# A minibinder against a Helicobacter DUF2147 protein

The starting design is a 63-residue minibinder that lays its first strand and first helix against a DUF2147 domain-containing protein from an unclassified Helicobacter.

Target sequence: MQGDVKSCLSTQPSATGCLSGFYKVPNFLIFKGGYVYVLVHEGRIFAYGVENLDKSPAGKDPHNPIKSLRERSDKGTIFLKDLKILGMNLRDGFSYNFQNGSTYYTKGKILDSGDLELSFALDSMHILGKSFVWERLSDEQASALGLQKLDNETALKTLVR

Starting binder: MVRVELPLEVAVDFLEELGYTVRFRDSGAADAILDGEARFVLRPLYYDEDGRAIRFLIQRARQ

Here is the predicted structure of the unmutated complex.
Amino acid sequence: MQGDVKSCLSTQPSATGCLSGFYKVPNFLIFKGGYVYVLVHEGRIFAYGVENLDKSPAGKDPHNPIKSLRERSDKGTIFLKDLKILGMNLRDGFSYNFQNGSTYYTKGKILDSGDLELSFALDSMHILGKSFVWERLSDEQASALGLQKLDNETALKTLVR
Amino acid sequence: MVRVELPLEVAVDFLEELGYTVRFRDSGAADAILDGEARFVLRPLYYDEDGRAIRFLIQRARQ
């Protein structure tokens, strides 16, 4: 079904089935790239890492301000949360960076290709931020890479306040 | 005019990745400079026990 995300969105107001899937995330600034799974829950986008681009082992979360969370895996743990879907626009999300323990404001848009263009910023108005593209993978591409998702409920249990 | 709640050194690293040069004033405030011009001023609001700024304000620089 992923041939035309624009058509999918026009027939599915919630966009739940149109956007969920695997995406390739490039290395960008201080953000480590990888393969991620994107899910839609209650009209909002969440994402967790699945595998590093270089296939290095999963890391931990040593920079987390909350000491008890520092041993959690940086794979299978939601890092992008609460990104609201408004048509082709994505607003008011947050992204946690395991590399430095900090959370950034996130917004973006759905591209005609099905890719997501996301902006990460220090501030809620995105004055000090930059955009990059999460490339949508087809089911065949994801299968060839051996990517596996969690149950959505399992992934959502990793959310912290 | 914008409040930021993360360590100043993390913000400096991010700003440098965006192409800014960060220069500190005697007051402890910092200028974020792009193309030879100060574009923003970072003003500390709160310090941790080690004396590191962990909350600050970002304002557009005048001129």
């Amino acid at each position: 079904m992923q041939g035309d995300v624009k058509s999918c969105l026009s027939t599915q107001p919630s966009a739940t089935g149109c956007l969920s899937g695997f995406y390739k995330v490039p290395n960008f600034l201080i953000f480590k790239g990888g393969y991620v799974y994107v899910l839609v829950h209650e009209g909002r986008i969440f994402a967790y890492g699945v595998e590093n681009l270089d296939k290095s082992p999963a890391g931990k979360d040593p920079h987390n301000p909350i000491k008890s969370l520092r041993e959690r895996s940086d794979k299978g743990t939601i890092f992008l949360k609460d990104l609201k879907i408004l048509g082709m626009n994505l607003r008011d999300g947050f992204s946690y960076n395991f590399q430095n323990g900090s959370t950034y404001y996130t917004k973006g848009k759905i591209l005609d290709s099905g890719d997501l263009e996301l902006s990460f910023a220090l501030d809620s108005m995105h004055i000090l931020g930059k955009s990059f593209v999460w490339e949508r993978l087809s089911d065949e591409q994801a299968s060839a890479l051996g990517l596996q998702k969690l149950d959505n409920e399992t992934a959502l249990k990793t959310l912290v306040r | 005019m914008v409040r930021v709640e993360l360590p100043l050194e993390v913000a400096v690293d991010f700003l440098e990745e965006l192409g800014y040069t960060v220069r500190f004033r005697d007051s402890g405030a910092a200028d974020a400079i792009l193309d030879g011009e100060a574009r923003f001023v970072l003003r500390p609001l709160y310090y941790d026990e080690d004396g590191r700024a962990i909350r600050f304000l970002i304002q557009r620089a005048r001129q």

The contact is mostly hydrophobic. Binder L6, on the first strand, rests against target S102 and L122. On the helix, binder A11 and L15 also meet target L122, while binder F14 reaches across target L29, I30, Y104, L122 and G129. Binder L15, Y20, F40 and I58 gather around target L128.

All structures here are predictions, and every effect on binding is computed from them, not measured. Each step mutates the running best, which is initially the starting design.

## The helix face and its neighbours

Step 1 combines A11F, F14M, E17Y and Y20A, and the predicted effect is negative. The variant has no reliable pose, so only the old contacts can guide us. Binder F14 gives up the ring that spans a broad patch of the target, and Y20 loses the side chain that meets target L128. Larger groups replace binder A11, beside target L122, and E17, beside target L29. Either lost packing or crowding could be responsible.

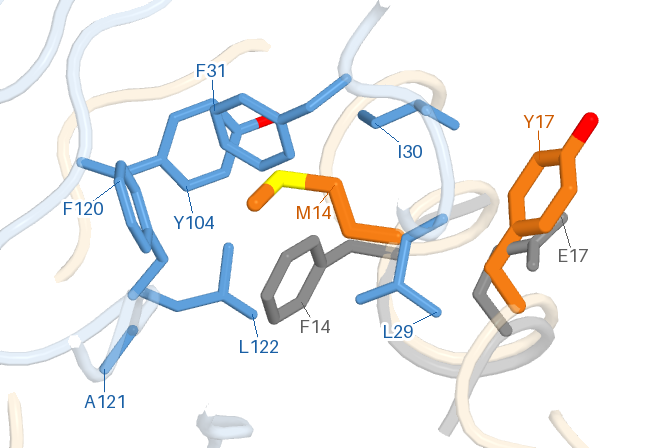
F14M and E17Y, laid onto the earlier pose near target L29, I30, Y104 and L122, with old side chains gray, new ones orange and target residues blue. Throughout, dashed lines are the polar contacts of just the one model drawn; only those that persist from model to model count as bonds in the text.

Step 2 makes V10A, F14A, Y20N and R60W, and computed binding goes down. Again the binder cannot be placed with confidence. Binder V10 only grazes target N100, S102 and Y104, as R60 does target I127. Removing the F14 ring and the Y20 contact with target L128 looks more costly, although these mutations are not tested separately.

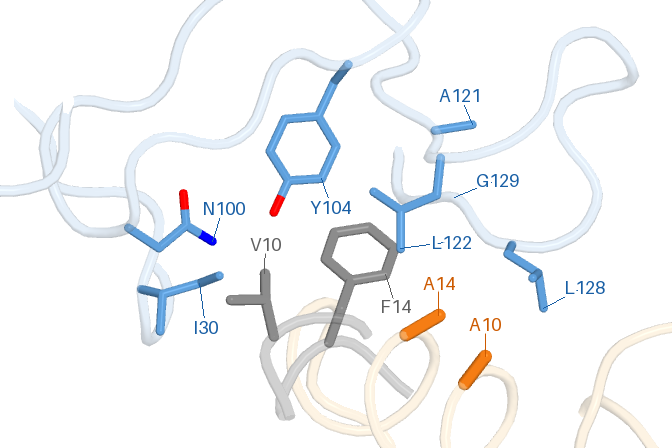
F14A and V10A near target I30, N100, Y104 and L122.

With L6F, A11V, F14Y and L18F, step 3 scores below the running best, and its pose is uncertain. All four side chains grow where the originals already touch the target: binder positions 6, 11 and 14 at target L122, and position 18 at target G129 and K130. The extra bulk, or tyrosine's hydroxyl in a largely nonpolar patch, may be hard to accommodate.

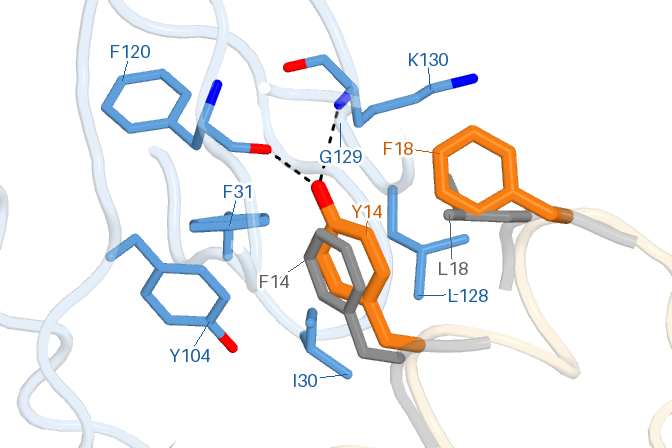
F14Y and L18F near target I30, Y104, G129 and K130.

## Around the first strand

Step 4 introduces V4A, L6N, P7K and L15P, for a predicted loss. No dependable pose emerges. Binder V4 and P7 make only glancing contacts, but L6 and L15 both lie against target L122. Asparagine offers little hydrophobic surface in place of leucine, and proline lacks the backbone NH that a helix needs, so the fold itself may suffer.

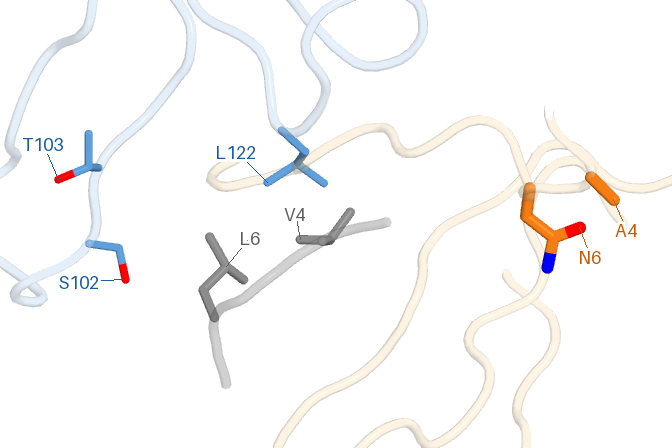
L6N and V4A, laid onto the earlier pose near target S102, T103 and L122.

In step 5, the set V10E, I58L, A61R and Q63R is predicted to be harmful, and the binder's placement is again unresolved. V10E puts a charge close to target N100, S102 and Y104, where it might be partly buried. I58L reshapes a side chain that touches target L128. Binder positions 61 and 63 have no persistent contacts to lose.

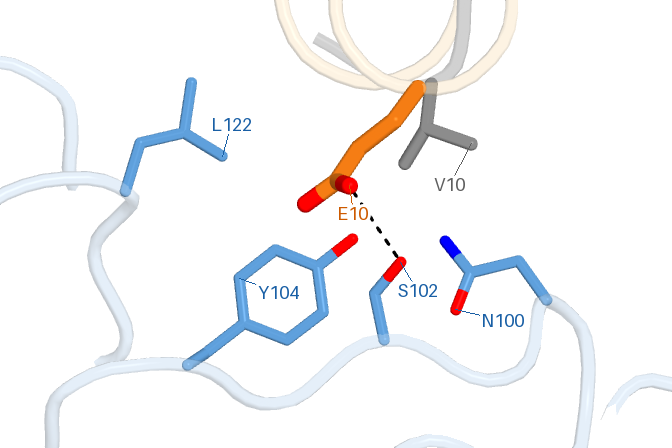
V10E near target N100, S102, Y104 and L122.

Step 6 brings V2L, L6R, A11L and L45A, and computed binding goes up sharply. Binder R6 keeps leucine's contact with target L122 and adds hydrogen bonds to target S102 and to the backbone of target T103 and L122. Arginine plausibly suits this spot because its long stem can lie against a hydrophobic residue while its tip donates hydrogen bonds to nearby oxygens.

Binder L2 keeps target D123 and trades target M125 for L128. Binder L11 only brushes target L122, and position 45 stays out of contact. Elsewhere, binder E17 gains a hydrogen bond to the backbone of target L29, while binder L15 and Y20 lose their packing contacts. This step alone cannot apportion the credit. All four mutations enter the running best.

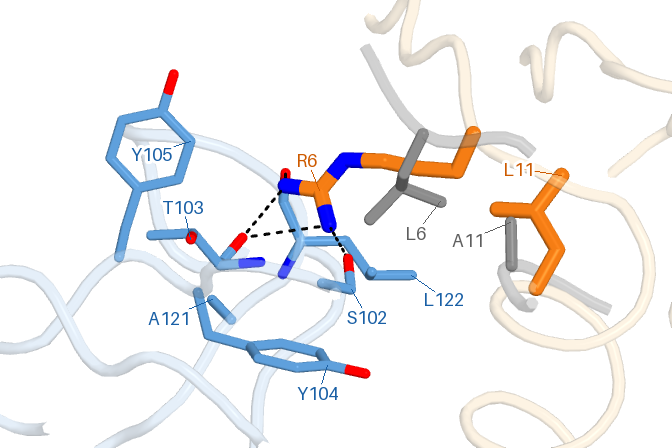
L6R and A11L near target S102, T103, Y104 and L122.

Step 7, with L2V, R6W, E17W and R60M, scores far below the running best and yields no trustworthy pose. Tryptophan is unlikely to reproduce the hydrogen bonds of binder R6, and it lacks the carboxylate with which binder E17 accepts one from the target L29 backbone. Binder L2, against target D123 and L128, is also shortened, and R60, against target I127, loses its charge. The loss of the polar contacts is a plausible cause.

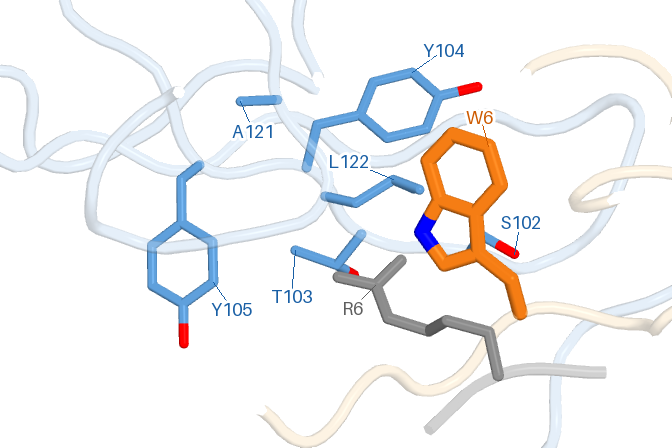
R6W near target S102, T103, Y105 and L122.

## The later strands and the target's loops

Step 8 makes the single mutation R55Y, and the predicted effect is positive. Neither side chain at this position on the binder's fifth strand has a lasting contact with the target. Elsewhere, binder D50 gains a salt bridge with target R70, and binder L57 replaces I58 against target L128, while the E17 hydrogen bond to target L29 disappears. The effect therefore seems indirect, perhaps a small adjustment of the binder's sheet. Y55 is carried forward.

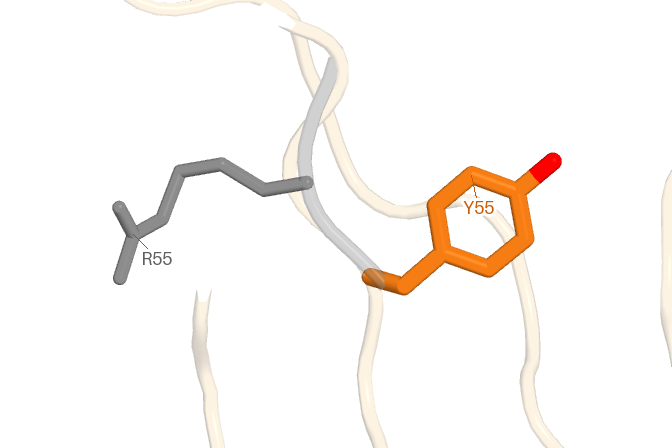
R55Y, with no target residue close enough to be drawn.

F40D, in step 9, gives a predicted loss. Binder F40, on the fourth strand, sits against target L128, which the shorter aspartate hardly reaches. Binder L2 also loses contact with target I127, although binder L18 gains one with target G129. A small, charged side chain is probably a poor partner for this hydrophobic loop, so F40 stays.

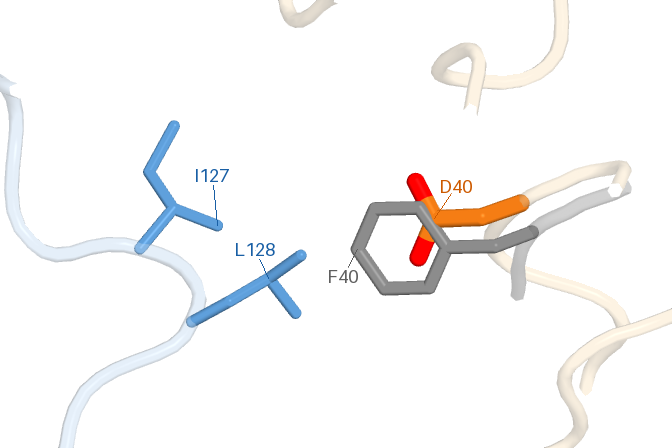
F40D near target I127 and L128.

## Across the strand, helix and outer surface

Step 10 makes R6L alone, and computed binding falls steeply. The hydrogen bonds to target S102, T103 and L122 vanish, and leucine only skims target S102 and L122. Binder L2 also loses target I127, and binder F14 loses target G129. This isolates position 6: the running best depends heavily on arginine here, probably because its hydrogen bonds help hold the neighbouring contacts in place. R6 is kept.

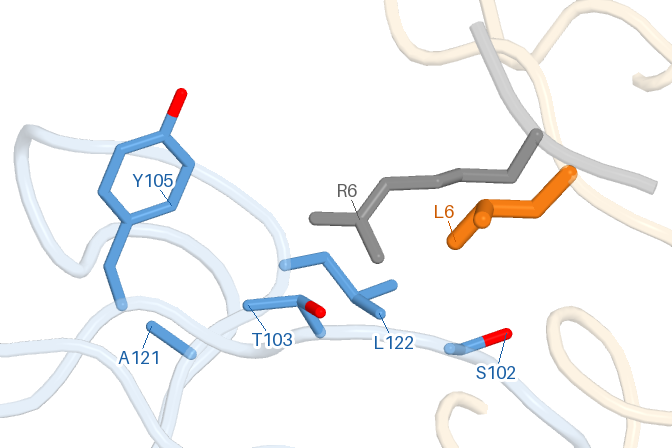
R6L near target S102, T103 and L122.

Step 11 combines E16R, A38V, R43H and A61R for a predicted gain. Binder R16 lightly touches target L29, and the other three positions have no regular contact before or after. The clearest change is next door, where binder E17 regains its hydrogen bond to the target L29 backbone and shifts its packing from target L29 to I30. That may contribute, but no one mutation can be credited. All four join the running best.

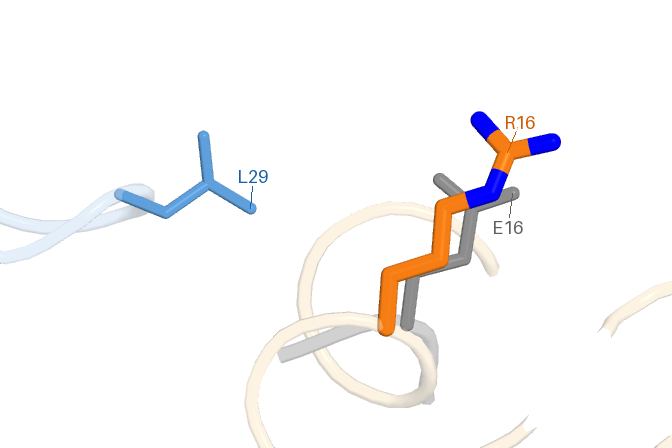
E16R beside target L29.

After L2I, E9D, H43R and I54R in step 12, computed binding goes down. Binder I2 keeps target D123 and I127 but loses L128, perhaps because isoleucine branches closer to the backbone than leucine does. The other three positions remain out of contact. Binder E17 also loses its hydrogen bond to target L29 and shifts its packing back from target I30 to L29. Either disturbance could matter, and the running best is unchanged.

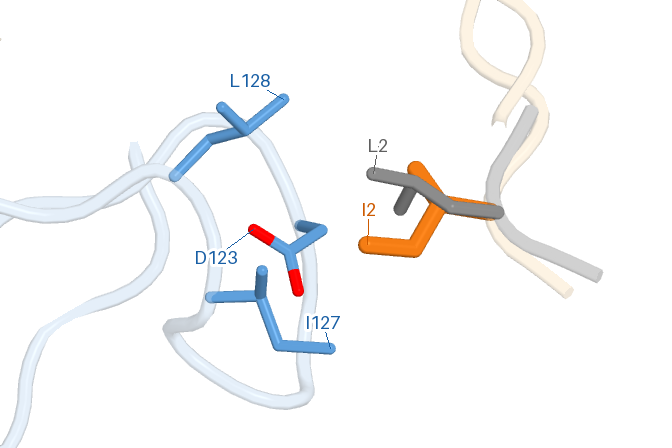
L2I near target D123, I127 and L128.

Step 13 tries A29R, which is predicted to be harmless but no help. Neither alanine nor arginine at this position on the binder's third strand engages the target, so the added charge has no evident partner there. Binder A29 remains.

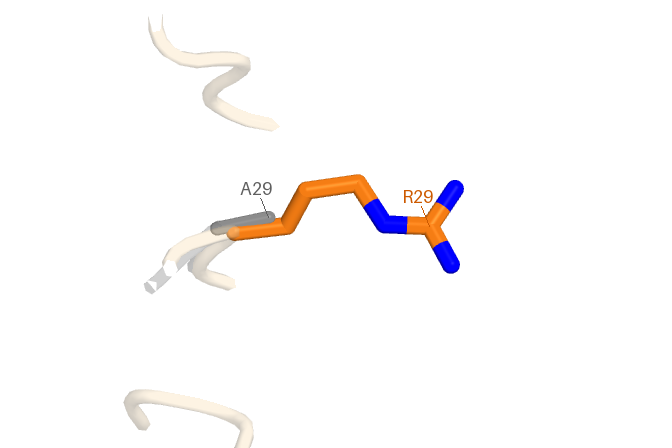
A29R, with no target residue near enough to show.

F56H, in step 14, scores about level with the running best. Binder position 56 adjoins L57, which touches target L128, but neighbouring side chains in a strand usually point to opposite faces. Neither ring makes a sustained contact with the target, and the mutation is not kept.

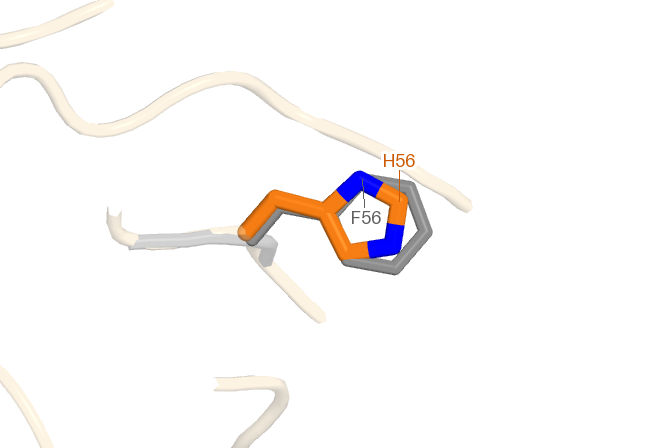
F56H, with no target residue within drawing distance.

Step 15 applies R6L, L11A, V38A and A45L, and the predicted effect is strongly negative. Binder L6 still meets target L122 but makes none of arginine's hydrogen bonds. Binder A11 loses the faint contact with target L122, and positions 38 and 45 remain away from the target. Binder E17 loses its hydrogen bonds to target L29 and K130, along with its packing against K130. New contacts from binder F14 to target A121 and from E17 to target L29 do not compensate. Given step 10, R6L is the likeliest main cause.

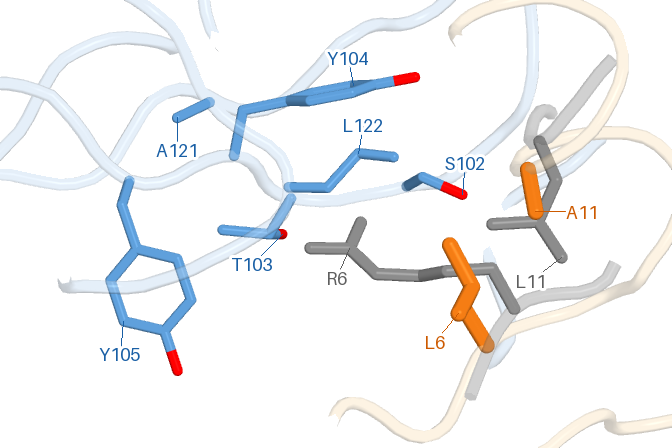
R6L and L11A near target S102, T103, Y104 and L122.

Step 16 makes Q63R, and computed binding is essentially unchanged. This is the binder's last residue, and neither side chain settles against the target. The running best keeps Q63.

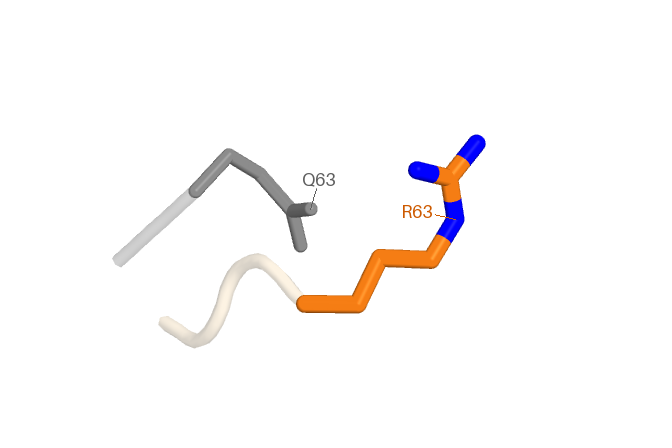
Q63R, with the old binder laid onto the new pose and no target residue close enough to be drawn.

## The whole interface

The best design overall comes from step 11. It carries V2L, L6R, A11L, E16R, A38V, R43H, L45A, R55Y and A61R, scores far above the start and has a confidently predicted interface.

Final binder: MLRVERPLEVLVDFLRELGYTVRFRDSGAADAILDGEVRFVLHPAYYDEDGRAIYFLIQRRRQ

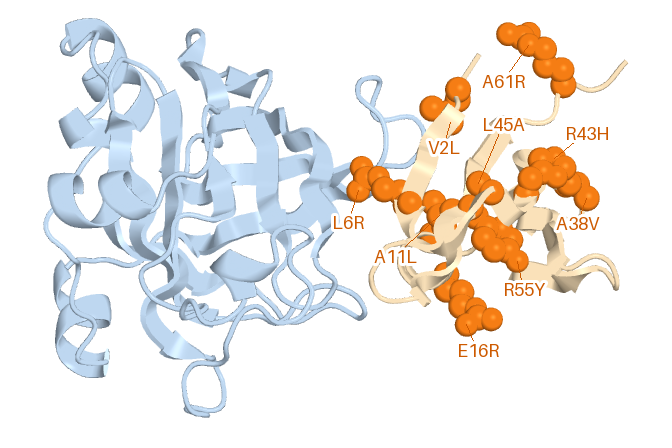
The final complex, with the target pale blue, the binder pale orange and the side chains that differ from the start as orange spheres.

Above all, the predictions favor arginine at binder position 6, lying against target L122 and hydrogen bonding to target S102 and the backbone of T103 and L122. Leucine in its place brings a large predicted loss.

They also favor hydrophobic cover for target L128, supplied by binder L2, F14, L18, F40 and L57. Aspartate at position 40 is predicted to be harmful on its own. Binder F14 also spans target I30, Y104, L122 and G129, with V10 nearby against target N100 and S102. Binder E17 hydrogen bonds to the target L29 backbone and forms a salt bridge with target K130. Every variant that replaces V10, F14 or E17 scores lower, but always alongside other mutations, so the case for these three is less direct.

At the periphery, the predictions favor Y55, which makes no steady contact itself but is accompanied by the salt bridge from binder D50 to target R70. The single mutations at binder positions 29, 56 and 63 make little predicted difference. For this target, the predictions favor keeping R6 and E17, keeping the side chains around target L128 nonpolar, and avoiding proline or wholesale changes of size on the contacting face of the helix.